A protein surface rich in small hydroxyl groups and charged side chains is already well served by water, so a binder must repay each hydrogen bond it displaces. That is the problem at this site on a bacterial protein annotated as a predicted transcriptional regulator, where polar groups mingle with a few hydrophobic side chains across helices and loops.

Target sequence: MITEFGKALRKLRIDRGEILKTMAEKLNMTSSYLSAIECGKRNIPSDLISKLASIYDLTEEEQEILSEARDKSLTSIEIELSTNNAFKRDLALQFARKFDDMDDELAEQILKFLNHNKEE

Starting nanobody (VHH): DVQLVESGGGLVQAGGSLGLSCAASGTKSNDNDMGWYRQAPGKQREMVATSTTSGITSYADSAKGRFTISRDNAKNTVYLQMNSLKPEDTAVYYCNYGEQVDADGLQEYWGQGTQVTVSS

Folding the sequences together gives this model.
């Protein structure tokens, strides 16, 4: 099963006329390791997109496409609770506790609220 | 077909060392990846270490600094030296052999697995 990040890497290889082995060699890794990353069996190294950008001369738009695909491939997130803001801390904890009970309608409303704040 | 025979598993105390070996037969490619995956009870199988015939290696973060993969290409044999073993290393360890079959695909073969148990 291929992740969204894996799909983005395969598209990059298709656009550049390369195969899995070629990309893995340029990244100095095994084809097995790169394949595991693409299928979600390995975490995506934090420097992988920057390495790809250097190797393939990626534009900022291309790097953003990879970053978005990486974010979509996440199965969990962590929120650091070391902030001094008690309101944000309580918000994070409440969100984590209520996430499994949240239906899609509520989730959409929360997303619209978050996006509305940014656009103002 | 490629067949893989693992050996070297067993019971060891925490802090100890253990060496695994895996011999491949029926191979047709001189350009392949071999490596080790593991699966603990209730967890997904994860990559531990892989190596190409040219000596490029990849390690899981949990293995770096403690485990060393090596190969004898003449014997089509891969080895995993595991040092400083911890109880969380307890798992069935599977040998893996992979060769590229198309632009993005690996044909993979798996051993039957060997149990490694690390007691506290």
């Amino acid at each position: 099963m291929i992740t969204e990040f894996g799909k983005a890497l395969r598209k990059l290889r298709i656009d550049r006329g390369e195969i899995l082995k070629t990309m893995a060699e340029k990244l100095n890794m095994t084809s097995s390791y790169l394949s595991a990353i693409e299928c979600g069996k390995r975490n995506i190294p934090s420097d992988l997109i920057s390495k790809l950008a250097s190797i393939y001369d990626l534009t900022e738009e291309e790097q953003e496409i990879l970053s978005e695909a990486r974010d979509k491939s996440l199965t969990s997130i962590e929120i650091e609770l070391s902030t001094n803001n008690a309101f944000k801390r309580d918000l994070a904890l409440q969100f984590a506790r209520k996430f499994d009970d949240m239906d899609d309608e509520l989730a959409e409303q929360i997303l619209k609220f978050l996006n509305h704040n940014k656009e103002e | 077909d490629v067949q893989l025979v693992e050996s070297g598993g067993g019971l060891v105390q925490a802090g100890g060392s253990l060496g695994l070996s895996c011999a491949a037969s029926g191979t047709k490619s001189n350009d392949n990846d071999m490596g080790w995956y593991r699966q603990a009870p209730g967890k997904q199988r994860e990559m531990v270490a892989t190596s190409t015939t040219s000596g490029i290696t990849s390690y899981a973060d949990s293995a770096k600094g403690r485990f060393t993969i090596s190969r004898d290409n003449a014997k089509n044999t891969v080895y995993l030296q595991m040092n400083s073993l911890k109880p969380e290393d307890t798992a069935v360890y599977y040998c893996n052999y992979g060769e590229q079959v198309d632009a993005d695909g690996l044909q993979e073969y798996w051993g039957q697995g060997t149990q490694v148990t690390v007691s506290s």

Nothing here has been assayed: all structures and effects on binding are computed predictions. Residues are numbered sequentially along each chain, not by an antibody scheme. Each mutant is built on the running best, initially the starting nanobody, and its replacements are kept only if it improves on that design.

## Mutant 1: G98S

Binder G98, in CDR3, has no assignable contacts, because the starting design cannot be placed reliably on the target. With G98S on the binder, predicted affinity rises greatly, and this mutant becomes the running best. The new serine hydrogen-bonds to target S32, and may also steady a loop that glycine leaves flexible.

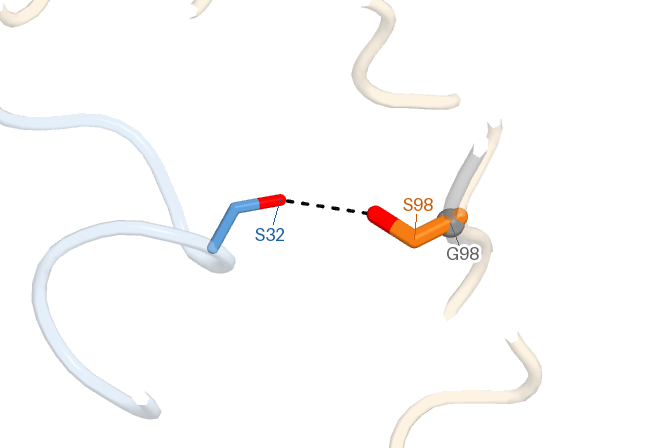
G98S beside target S32, with the old side chain in gray, the new one in orange and target residues in blue. Only one of the repeated predictions is pictured each time, with dashes for its possible hydrogen bonds; the text goes by what most predictions agree on, which may be fewer bonds.

## Mutant 2: D33L

Binder D33, in CDR1, hydrogen-bonds to the backbone of target S31 and S32, and both bonds to and rests against the S32 side chain. With D33L, the binder's modelled hold loosens sharply, and no reliable binding arrangement remains. Leucine is similar in size but cannot accept hydrogen bonds, which probably explains the loss.

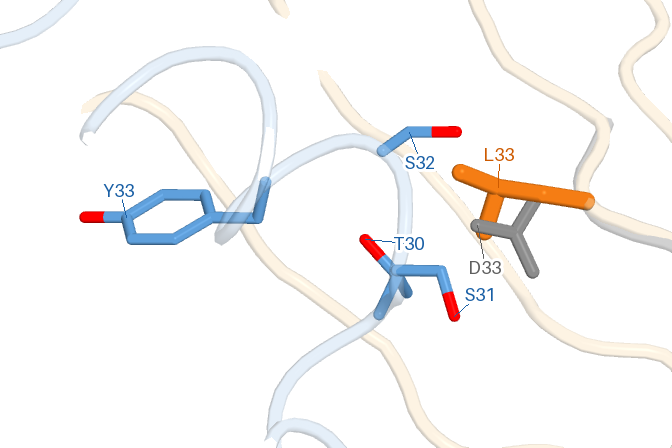
D33L laid onto the earlier design's pose, near target T30, S31, S32 and Y33.

## Mutant 3: D104W

Binder D104, in CDR3, lies against target R10 and forms a salt bridge with R13. The prediction is that D104W greatly weakens binding. The complex becomes uncertain, plausibly because a bulky neutral ring replaces the charge that complements these arginines.

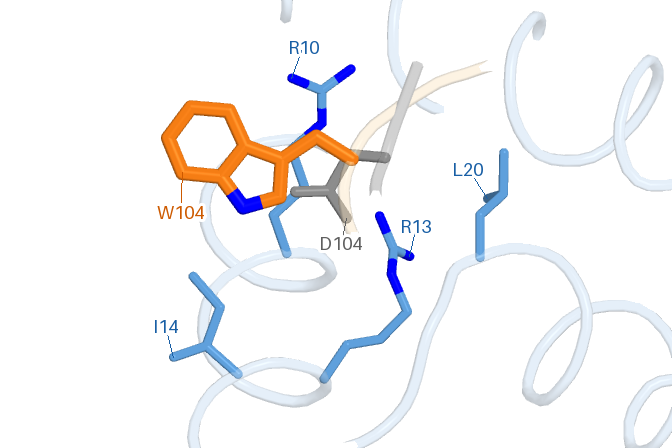
D104W with target R10, R13, I14 and L20.

## Mutant 4: L106H

Binder L106, in CDR3, nestles against target L20, S31 and S35. Versus the running best, the L106H mutant is predicted to be much the weaker binder. It finds no dependable placement, suggesting that polar histidine is a poor substitute beside the target's leucine.

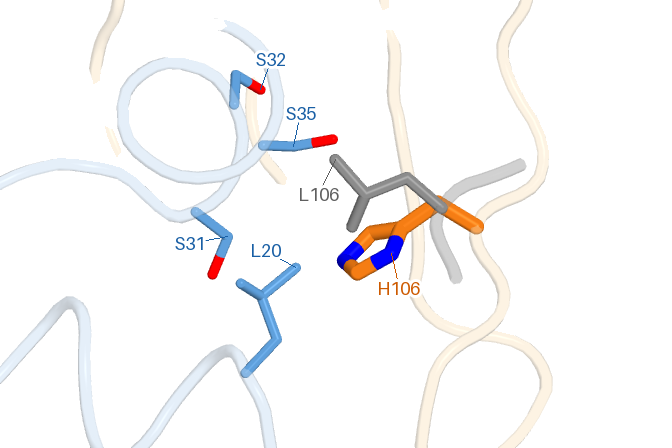
L106H laid onto the earlier design's pose, near target L20, S31, S32 and S35.

## Mutant 5: D104E

This replacement lengthens the binder acid that meets target R10 and R13. If D104E is tested, it should come out behind the running best. Glutamate forms salt bridges with both arginines, and binder A103 gains contact with target I19. However, the acid now approaches target E38, and binder L106 loses target S35. Repulsion and shifted packing may outweigh the added bridge.

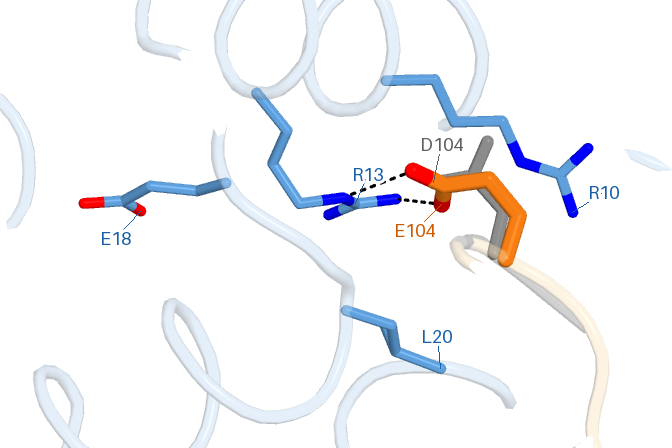
D104E with target R10, R13, E18 and L20.

## Mutant 6: S58R

Binder S58, in CDR2, hydrogen-bonds to the target's T30 backbone and touches Y33. Of the running best and the S58R mutant, the better predicted binder is the running best. Arginine keeps the Y33 contact but loses the bond and nears target R42, while binder D31 nears target E25. Binder D33, M47 and T50 also lose contacts, so both like charges and a disturbed fit probably count against it.

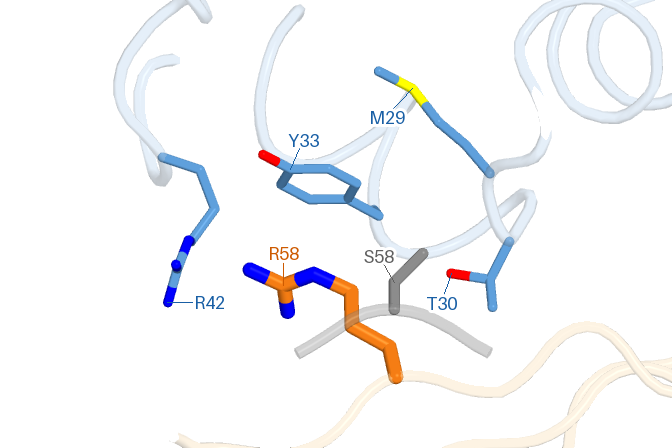
S58R with target M29, T30, Y33 and R42.

## Mutant 7: D33E

Here the binder acid bonded to target S31 and S32 grows by one methylene. With D33E, computed affinity increases, giving a new running best.

Glutamate keeps the hydrogen bonds, adds one to the target's S31 side chain, and lies against T30 and S31. Binder S58 settles against target T30, and binder L106 trades target S35 for S32. Target S31 and S32 begin a helix, where exposed backbone NH groups welcome a carboxylate, and the longer side chain seems to fit this spot better.

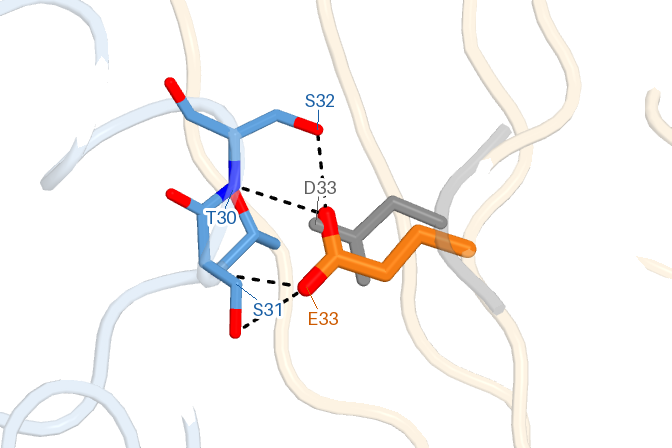
D33E with target T30, S31 and S32.

## Mutant 8: E33L and S58L

Binder E33 bonds to target S31 and S32, while binder S58 bonds to T30 and touches Y33. With E33L and S58L, the predicted hold loosens greatly, leaving no trustworthy complex. Both replacements remove hydrogen-bonding groups, though mutant 2 suggests that leucine at 33 could be enough to cause this.

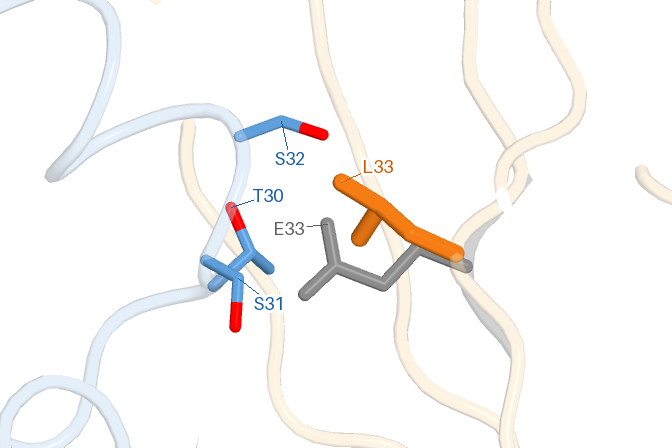
E33L laid onto the earlier design's pose, near target T30, S31 and S32.

## Mutant 9: I56L and T57P

In CDR2, binder I56 rests on target E25, M29 and T30, while binder T57 grazes N28 and T30. Together, I56L and T57P are expected to weaken binding severely. Leucine shifts from E25 to N28, and proline makes no lasting contact. Binder M47 loses target S32 and Y33, and binder T50 loses its bond to T30. Proline may distort the backbone, but the two effects cannot be separated.

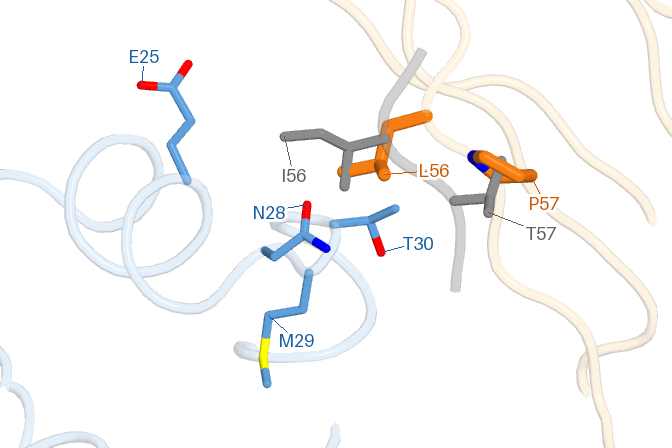
I56L and T57P with target E25, N28, M29 and T30.

## Mutant 10: E33Q

An amide replaces the binder carboxylate that bonds to target S31 and S32. Versus the running best, the E33Q mutant is predicted to bind far more weakly. It cannot be placed with confidence. Since glutamine preserves length and nearly preserves shape, the negative charge appears to be what matters.

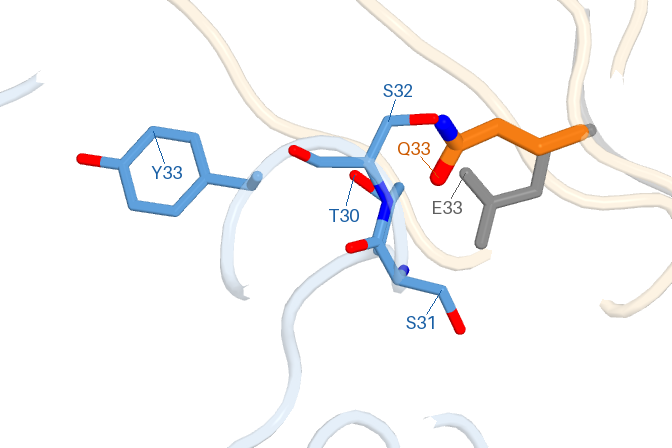
E33Q laid onto the earlier design's pose, near target T30, S31, S32 and Y33.

## Mutant 11: I56H and Y59W

Binder I56 covers target E25, M29 and T30, while Y59, also in CDR2, brushes target Y33 and R42. If I56H with Y59W is tested, it should fall behind the running best. Histidine keeps E25 and bonds to N28 but leaves M29 and T30, and tryptophan stays peripheral. Binder E33 shifts some contacts away from target S31. Lost packing around T30 may be responsible, though neither replacement is isolated.

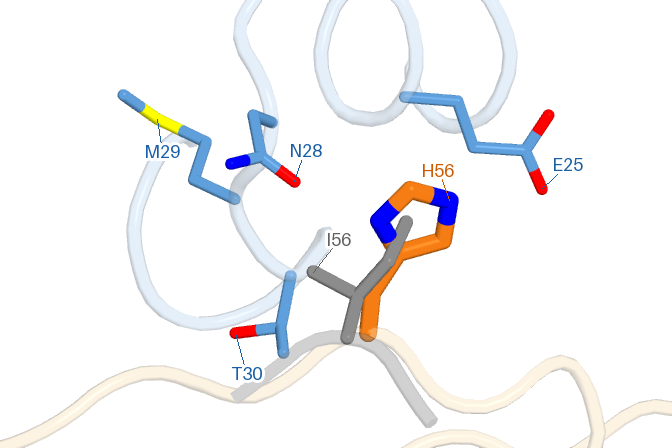
I56H with target E25, N28, M29 and T30.

## Mutant 12: E33T

Binder E33 spans target T30, S31 and S32. Between the running best and the E33T mutant, the running best is predicted to bind far better. No convincing complex emerges, probably because threonine is both short and uncharged.

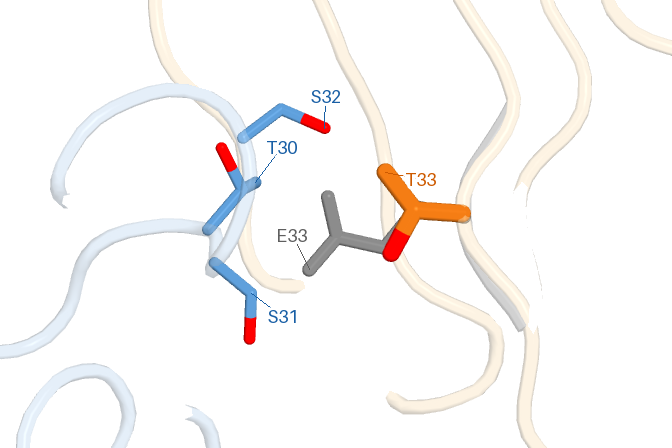
E33T laid onto the earlier design's pose, near target T30, S31 and S32.

## Mutant 13: I56W

A large aromatic ring replaces the binder isoleucine lying over target E25, M29 and T30. With I56W, predicted affinity drops steeply relative to the running best. The binding geometry becomes uncertain; the ring may simply be too bulky for this patch.

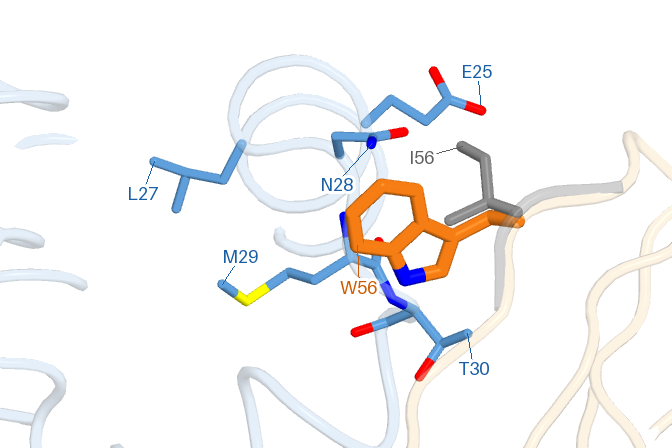
I56W laid onto the earlier design's pose, near target E25, L27, N28, M29 and T30.

## Mutant 14: S58A

Binder S58 bonds to both backbone and side chain of target T30, and touches Y33. With S58A, the modelled hold loosens. Alanine retains only the Y33 contact, and nothing else shifts, which points to the missing hydroxyl as the cause.

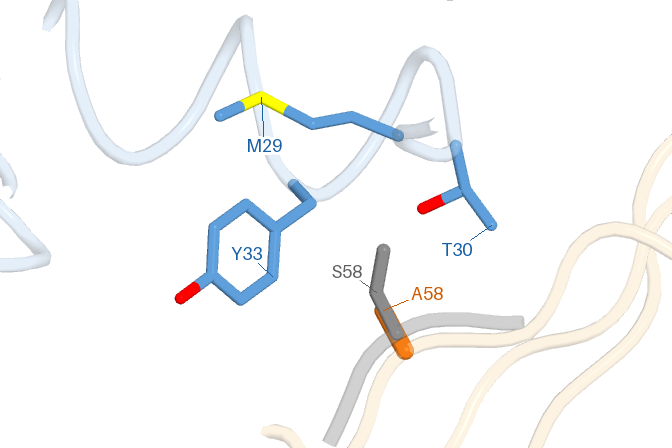
S58A with target M29, T30 and Y33.

## Mutant 15: E33D and Q100L

Binder E33 engages target T30 through S32, while Q100, in CDR3, leans on target I19 and bonds to the K21 backbone. The expectation is that E33D with Q100L greatly weakens binding. No reliable placement survives. Aspartate at 33 supports a defined complex in mutant 1, so losing the glutamine's bond may add to the damage, although Q100L is not tried alone.

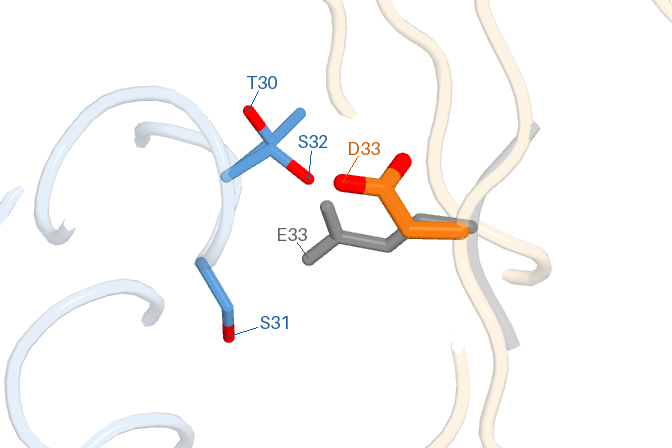
E33D laid onto the earlier design's pose, near target T30, S31 and S32.

## Mutant 16: S98T

Binder S98 hydrogen-bonds to target S32. Versus the running best, the S98T mutant is the weaker predicted binder. Threonine only skims S32, and binder L106 loses its contact there too. The added methyl group may turn the hydroxyl out of position.

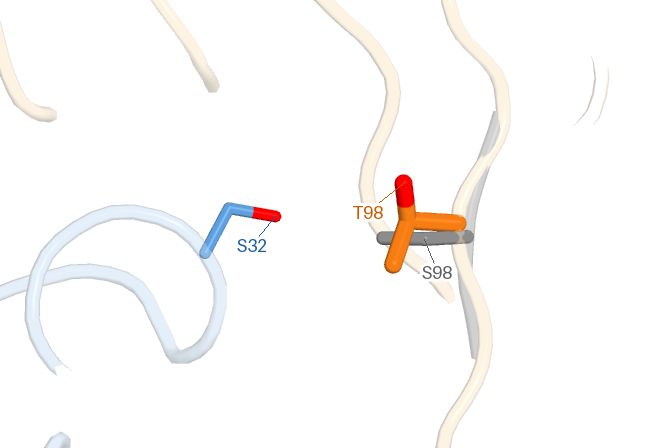
S98T with target S32.

## Mutant 17: Y59L and D104W

Binder Y59 lightly meets target Y33 and R42, while binder D104 touches R10 and pairs with R13. If Y59L with D104W is tested, it should finish far behind the running best. Leucine grazes Y33, tryptophan lies against target R10 and I14 without a salt bridge, and binder L106 loses target S32. This agrees with D104W alone, leaving the share of Y59L unknown.

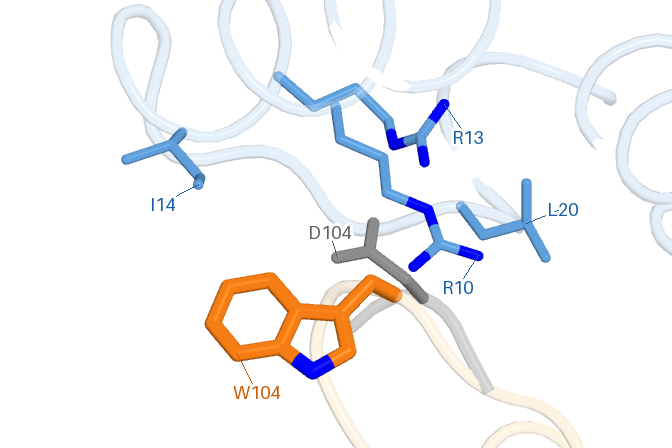
D104W with target R10, R13, I14 and L20.

## Mutant 18: S51I and T52S

In CDR2, binder S51 scarcely reaches target T30, while binder T52 presses against it. Of the running best and the mutant with S51I and T52S, the better predicted binder is the mutant, so both replacements are kept. Each new residue only brushes T30, and binder T50 gains contact with target S32. The loop may settle differently, but the contacts do not clearly explain the gain or assign it to either replacement.

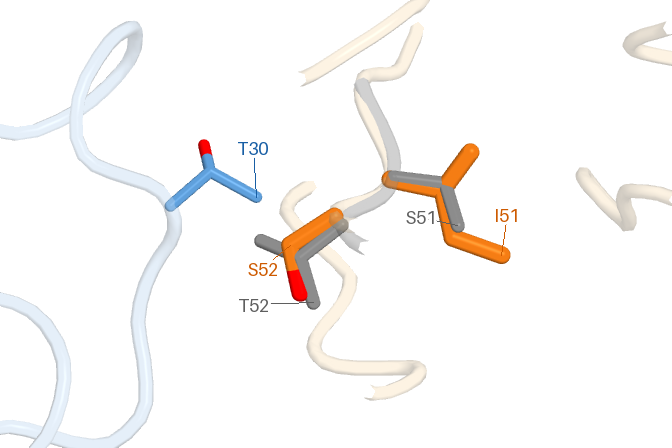
S51I and T52S with target T30.

## What the target asks of a binder

The overall best design carries D33E, S51I, T52S and G98S. It has a confidently modelled interface and is predicted to bind far better than the start.

Final sequence: DVQLVESGGGLVQAGGSLGLSCAASGTKSNDNEMGWYRQAPGKQREMVATISTSGITSYADSAKGRFTISRDNAKNTVYLQMNSLKPEDTAVYYCNYSEQVDADGLQEYWGQGTQVTVSS

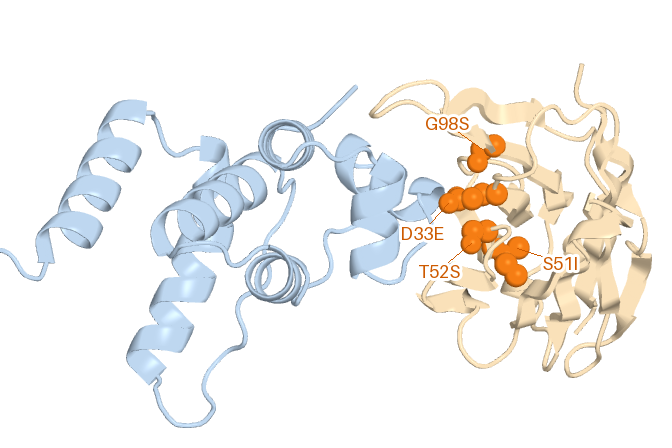
The final complex, with the target in pale blue, the binder in pale orange and side chains that differ from the start as orange spheres.

The predictions favor a precise polar fit around target T30, S31 and S32. Binder position 33 needs an acid, preferably glutamate, with serines at 58 and 98 supplying compact hydroxyls. Binder T50 and framework M47 support this patch, and I51 with S52 is favored as a pair.

Around that centre, the predictions prefer aliphatic packing from binder I56 and L106, and a short acid at 104 facing target R10 and R13. In the final model, binder D31 also pairs with target K21, while binder Q100 and A103 bond to the target backbone at K21 and L20, respectively.

They argue against neutral residues at 33, tryptophan at 56 or 104, histidine at 106, enlarging the serines at 58 and 98, and extending a charged side chain toward a like charge on the target.